Biochemist: The target is a YmaF family protein from Paenibacillus.

Its sequence is: MDKESAMPQQKVREQPAHAHFYRAVTSVSLGHSHILEFYVYPANGDAYDGHQHNYQGHTMVNRGHFHRVIGTTGPAIPLPDGSHIHEVYDRVDDEPFSFQGGYYSTETGIPRHEHTFEGPTGPGIGYWPPGW

The starting minibinder is: NAEERWNAAMRAIALQNILSDDVLPYIRSEEQLEEVKRRLRELFAQFTVRTPEDFAEMQRRGRELFAEIRREWEAR

Structural biologist: All the structures and effects on binding here are computed predictions, not measurements.

Biochemist: With the starting binder as our template, what do A9G and L24K do?

Structural biologist: They are predicted to diminish binding greatly. In the binder's first helix, Ala9 rests against target Tyr39, and Leu24 against target Phe66 and Tyr104. The changed binder cannot be placed reliably. Glycine may loosen the helix and lysine may suit that aromatic patch poorly, but their effects cannot be separated.

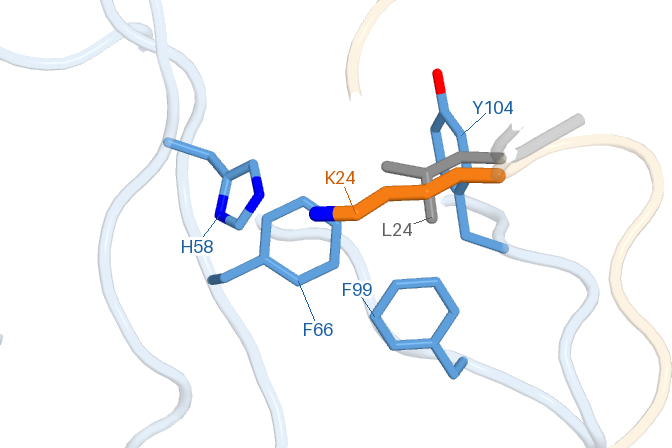
L24K near target Phe66, Phe99 and Tyr104, with the old side chain gray, the new one orange and target residues blue. These views use one predicted model apiece and draw its polar contacts as dashes; the text follows the consensus of the predictions, so the two can differ.

Biochemist: What about A2M with A9W?

Structural biologist: This pair is predicted to diminish binding. Binder Ala2, early in the first helix, only grazes target Gly126 and Tyr127, while Ala9 sits against target Tyr39. No dependable complex emerges, perhaps because tryptophan needs too much room there.

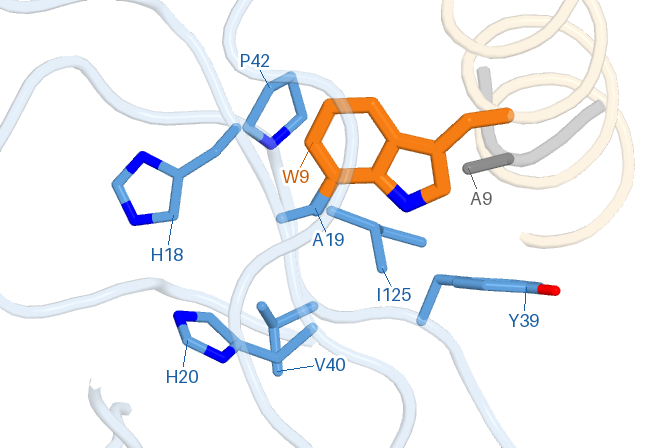
A9W with target His18, Tyr39 and Pro42.

Biochemist: And M10Q with D21M?

Structural biologist: Predicted binding is sharply diminished. In the template's first helix, Met10 lies against target Pro42 and Trp132, and Asp21 hydrogen-bonds to target Gln56. The new arrangement is uncertain, but making a hydrophobic contact polar and removing a hydrogen-bonding group could each be costly.

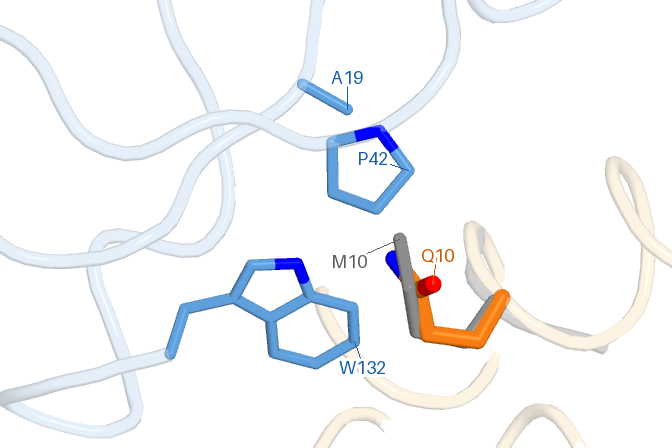
M10Q beside target Ala19, Pro42 and Trp132.

Biochemist: How does the design with R5W and I13L fare?

Structural biologist: Those changes are also expected to diminish binding greatly. On the same helix, binder Arg5 just brushes target Ile125, whereas Ile13 fits against target Tyr39 and Tyr41. Leucine's different branching might spoil that fit, though there is no trustworthy pose and the tryptophan could also be responsible.

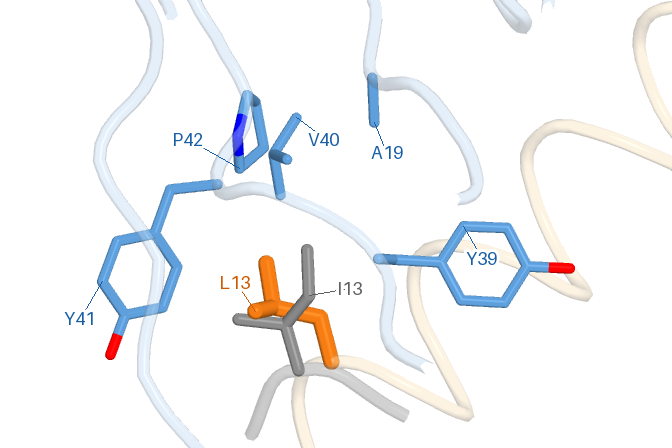
I13L beside target Tyr39 and Tyr41.

Biochemist: What does P52F do?

Structural biologist: It leaves predicted binding about the same. Pro52, in the binder's third helix, contacts target Gly131 and Trp132. Phenylalanine keeps only the Trp132 contact, with no apparent benefit from its larger ring, so the template retains proline.

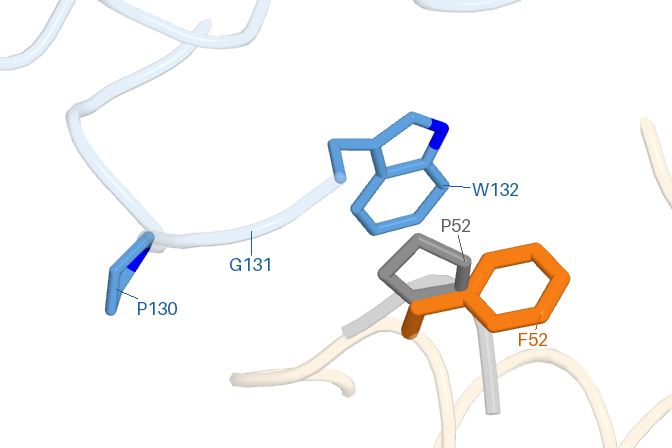
P52F near target Gly131 and Trp132.

Biochemist: And W6N together with P52V?

Structural biologist: Binding is predicted to diminish steeply. Trp6, in the binder's first helix, nestles among target Ala17, His18, Pro42, Gly126, Pro129 and Trp132. This design has no reliable placement. A small, polar asparagine probably cannot fill that site, although valine at position 52 may contribute too.

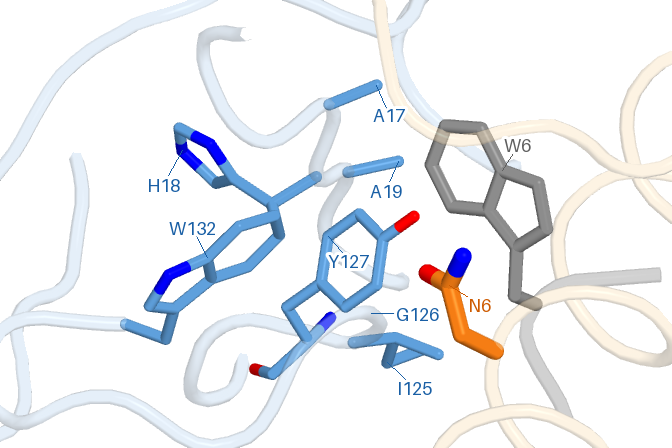
W6N among target Ala17, His18, Gly126 and Trp132.

Biochemist: What happens with E3V?

Structural biologist: Predicted binding is essentially unchanged, and the template stays. Either side chain at this early position in the first helix leans on target Tyr127, suggesting that the contact needs no charge.

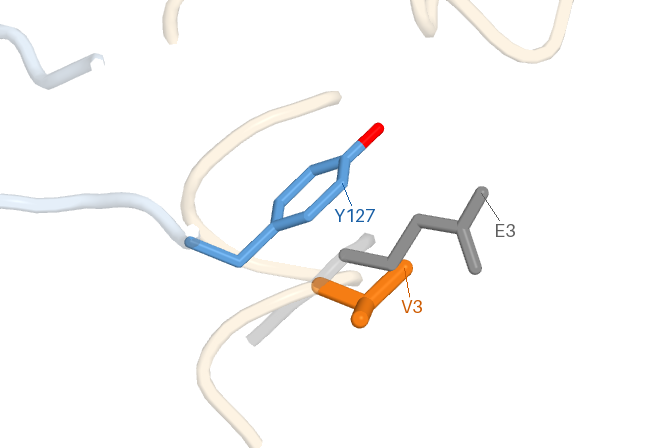
E3V next to target Tyr127.

Biochemist: What about A9L and I13S?

Structural biologist: Together they are predicted to diminish binding greatly. Binder Ala9 and Ile13, a helical turn apart, share target Tyr39, and Ile13 also covers target Tyr41. Leucine may crowd one spot while serine underfills the other, but the modelled complex is too uncertain to tell.

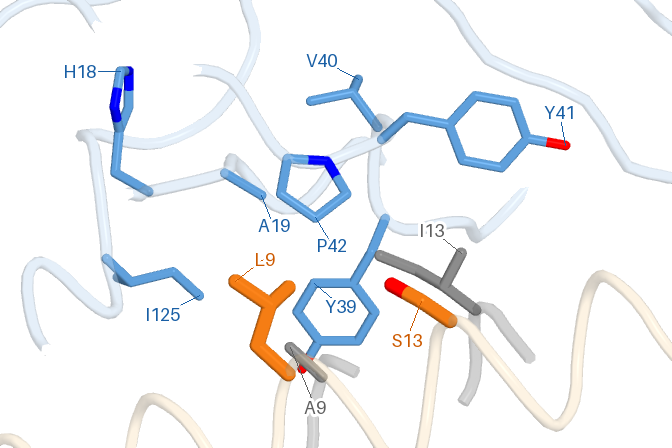
A9L and I13S with target Tyr39 and Tyr41.

Biochemist: How do R5L and Q16E fare?

Structural biologist: They are predicted to boost binding, and this design becomes the template. Binder position 5 still only skims target Ile125. In the first helix, Gln16 hydrogen-bonds to the backbone of target Tyr39 and Gln56, whereas Glu16 lies against target Gln56 and Gly57 and hydrogen-bonds to His58, a plausible partner for a carboxylate. Binder Leu24 and Ile27 also gain backbone hydrogen bonds to target Tyr104 and Tyr103, respectively, while some other contacts lapse. Neither change can be credited alone.

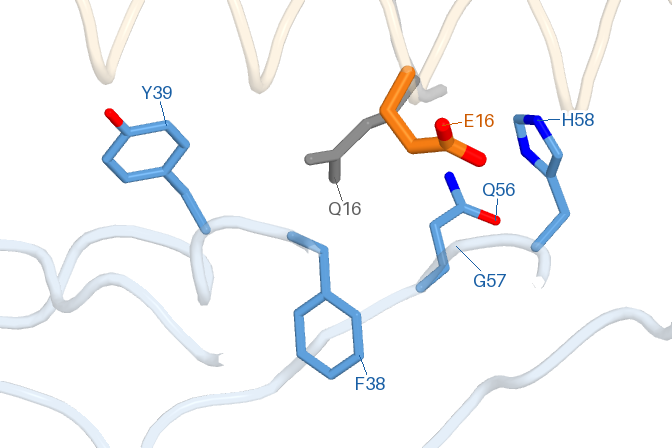
Q16E near target Gln56, Gly57 and His58.

Biochemist: What does R28L do?

Structural biologist: It greatly diminishes predicted binding. Arg28, in the loop after the binder's first helix, touches target Gly102 and hydrogen-bonds to its backbone. Leucine's side chain cannot make that bond and finds no lasting contact. Binder Glu16, Asn17 and Leu24 lose contacts too, so arginine may steady this particular template's pose.

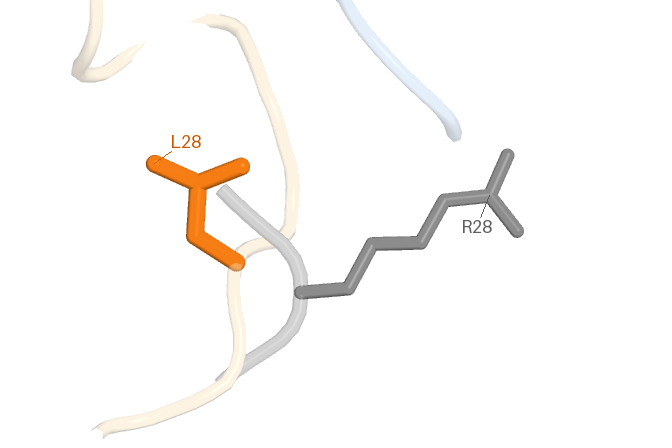
R28L with the old binder laid onto the new pose and no target residue close enough to draw.

Biochemist: And N17G?

Structural biologist: That is predicted to diminish binding. Asn17, in the binder's first helix, rests on target Tyr41 and hydrogen-bonds to both Tyr41 and Gln56. Glycine has no side chain to do either, and the backbone bonds to target Tyr103 and Tyr104 also disappear.

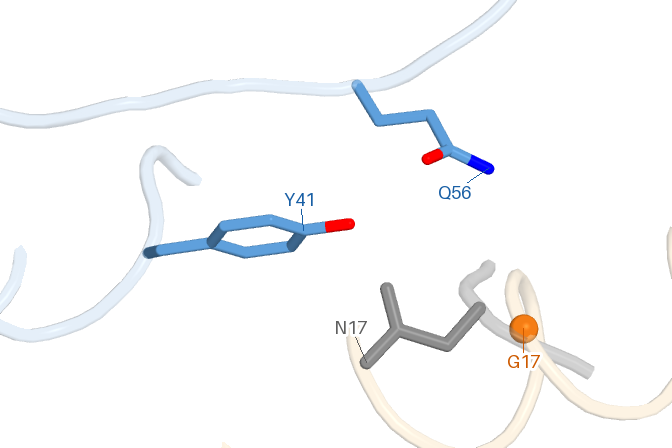
N17G beside target Tyr41 and Gln56.

Biochemist: What about L5F with L24V?

Structural biologist: Binding is expected to diminish. Binder position 5 remains marginal beside target Ile125. Binder Leu24 reaches target Phe66, Phe99 and Tyr104, but valine meets only Tyr104, and the backbone bonds to target Tyr103 and Tyr104 are lost. Valine may be too short for this patch, though its effect is not isolated.

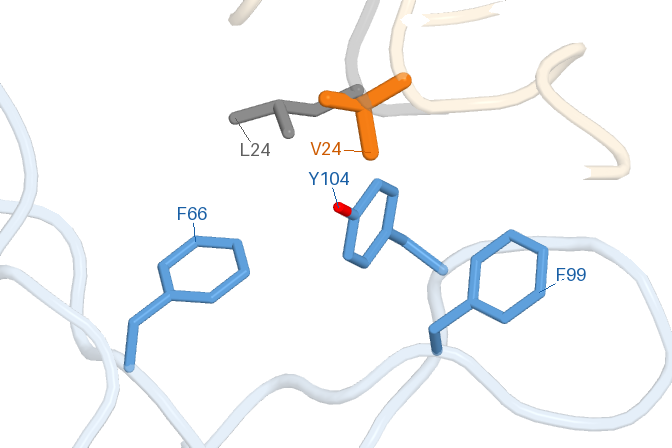
L24V with target Phe66, Phe99 and Tyr104.

Biochemist: What happens with S20I?

Structural biologist: It is predicted to boost binding greatly, giving a new template. Ser20, in the binder's first helix, makes a backbone hydrogen bond to target Arg68; isoleucine instead presses against target Gln56. Binder Glu16 engages target His58 more fully, and Ile27 regains contact with target Tyr104. Better packing seems to outweigh the loss of the backbone bonds to target Tyr103 and Tyr104.

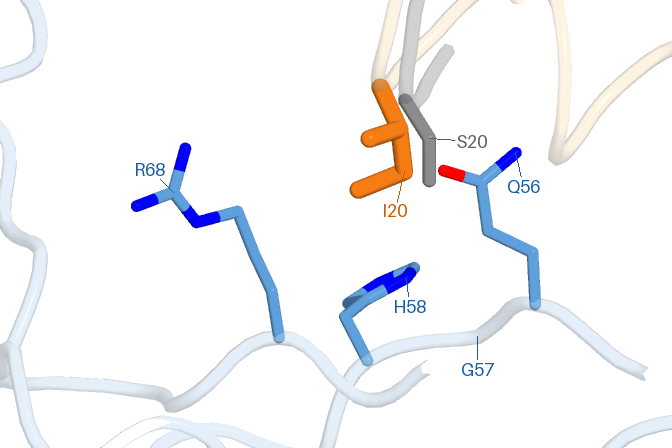
S20I near target Gln56, Gly57, His58 and Arg68.

Biochemist: And N17D with L33Y?

Structural biologist: The pair boosts predicted binding, and both changes enter the template. Binder Asp17 preserves asparagine's contacts with target Tyr41 and Gln56. In the second helix, Leu33 touches target Tyr104, whereas Tyr33 meets target Phe99 and hydrogen-bonds to His58, as suits a ring bearing a hydroxyl. Binder Leu24 gains target Phe97, and both it and Ile27 leave Tyr104. Either change could contribute.

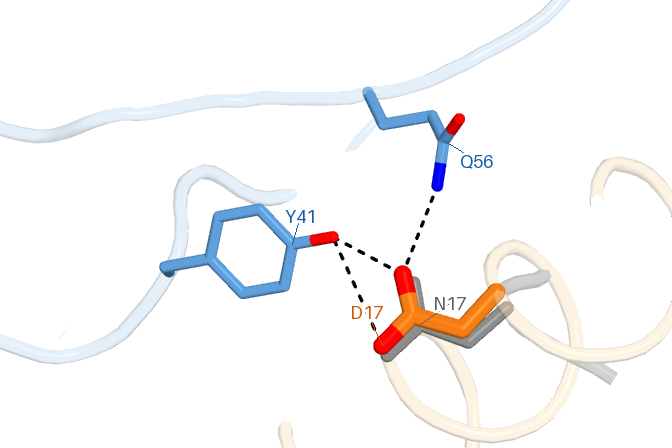
N17D beside target Tyr41 and Gln56.

Biochemist: What does Y33V do?

Structural biologist: Predicted binding diminishes. Valine gives up target His58 and Phe99 for Tyr104. Binder Leu24 and Ile27 return to Tyr104 as well, and Leu24 loses target Phe97. This supports a role for tyrosine's reach and hydroxyl, so the template keeps it.

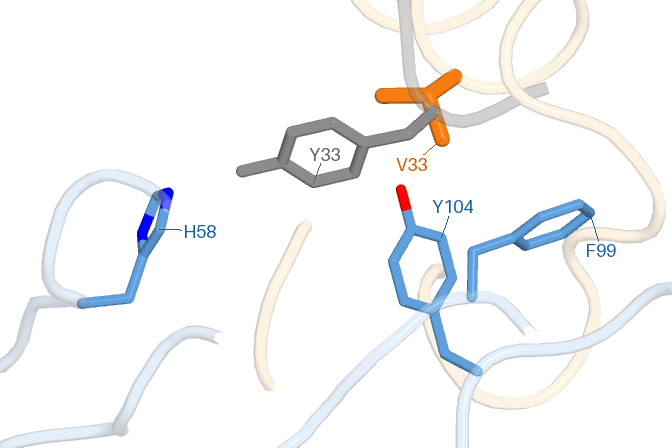
Y33V with target His58, Phe99 and Tyr104.

Biochemist: How about L5A and R28K?

Structural biologist: They make little difference to predicted binding and are not kept. Binder position 5 hardly reaches target Ile125 either way. In this template, Arg28 merely grazes target Phe99 and Gln100, and lysine is similarly loose near Phe99 and Gly102.

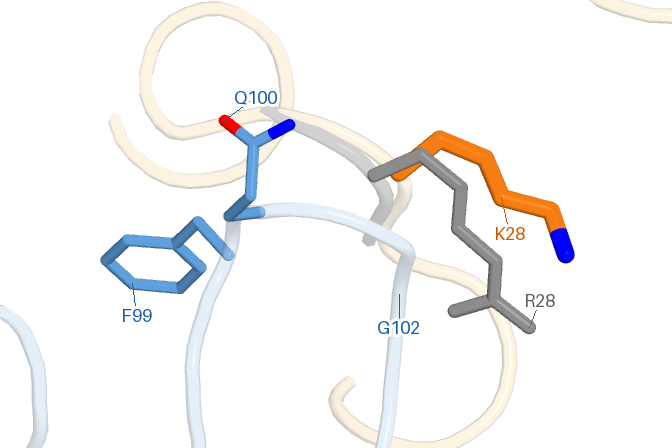
R28K near target Phe99, Gln100 and Gly102.

Biochemist: And E3W with R28Q?

Structural biologist: Predicted binding holds roughly steady, so the template stands. Binder Glu3 contacts target Trp128, while tryptophan contacts Tyr127 instead. Binder Gln28 only brushes target Phe99, again suggesting that arginine matters less once its bond to target Gly102 is gone.

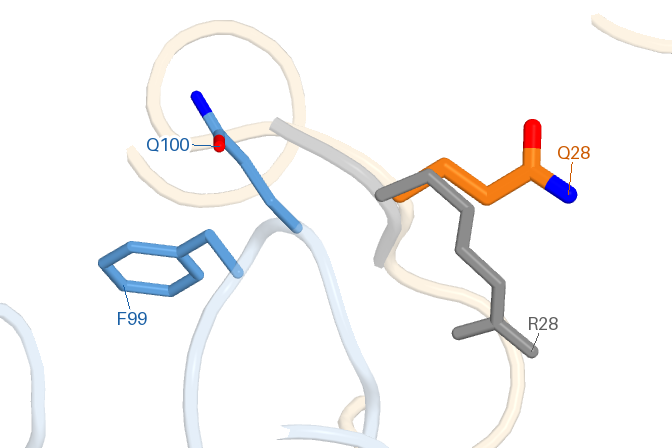
R28Q near target Phe99 and Gln100.

Biochemist: Which design is best overall?

Structural biologist: The one carrying R5L, Q16E, N17D, S20I and L33Y. Together these changes are predicted to boost binding greatly over the start, with a confidently modelled interface.

Its sequence is: NAEELWNAAMRAIALEDILIDDVLPYIRSEEQYEEVKRRLRELFAQFTVRTPEDFAEMQRRGRELFAEIRREWEAR

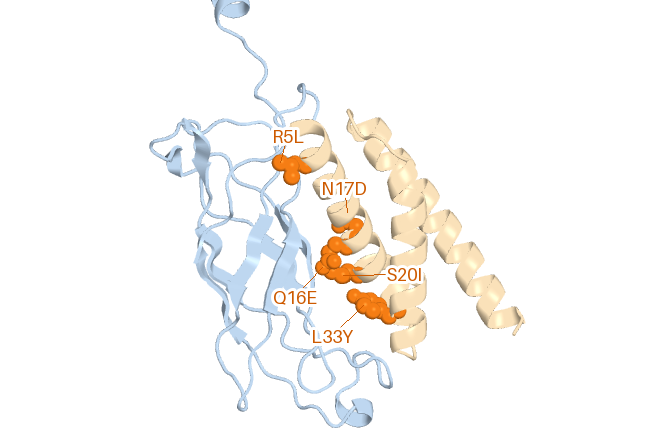
The whole final complex, with the target pale blue, the binder pale orange and side chains that differ from the start as orange spheres.

Biochemist: So what does this target want from a binder?

Structural biologist: The predictions favor a first helix with a closely fitted hydrophobic face: a large aromatic at 6 and methionine at 10 by target Pro42 and Trp132, a small alanine at 9 against target Tyr39, and isoleucine at 13 across target Tyr39 and Tyr41. Those preferences are inferred from paired changes.

Further along, they favor hydrogen-bonding side chains at 16 for target His58 and at 17 for target Tyr41 and Gln56. Binder Ile20 covers target Gln56, Gly57 and Arg68, Leu24 reaches target Phe66 and Phe97, and Tyr33 links target His58 and Phe99. Binder Val49, Pro52 and Phe55 gather around target Trp132.

Binder positions 3, 5 and 52 appear to tolerate some variation, and the needs of position 28 seem to depend on the pose. The predictions argue against glycine at 17, valine at 33 and removing Arg28 while it bonds to the target, and more tentatively against crowding position 9 or making the hydrophobic contacts smaller or polar.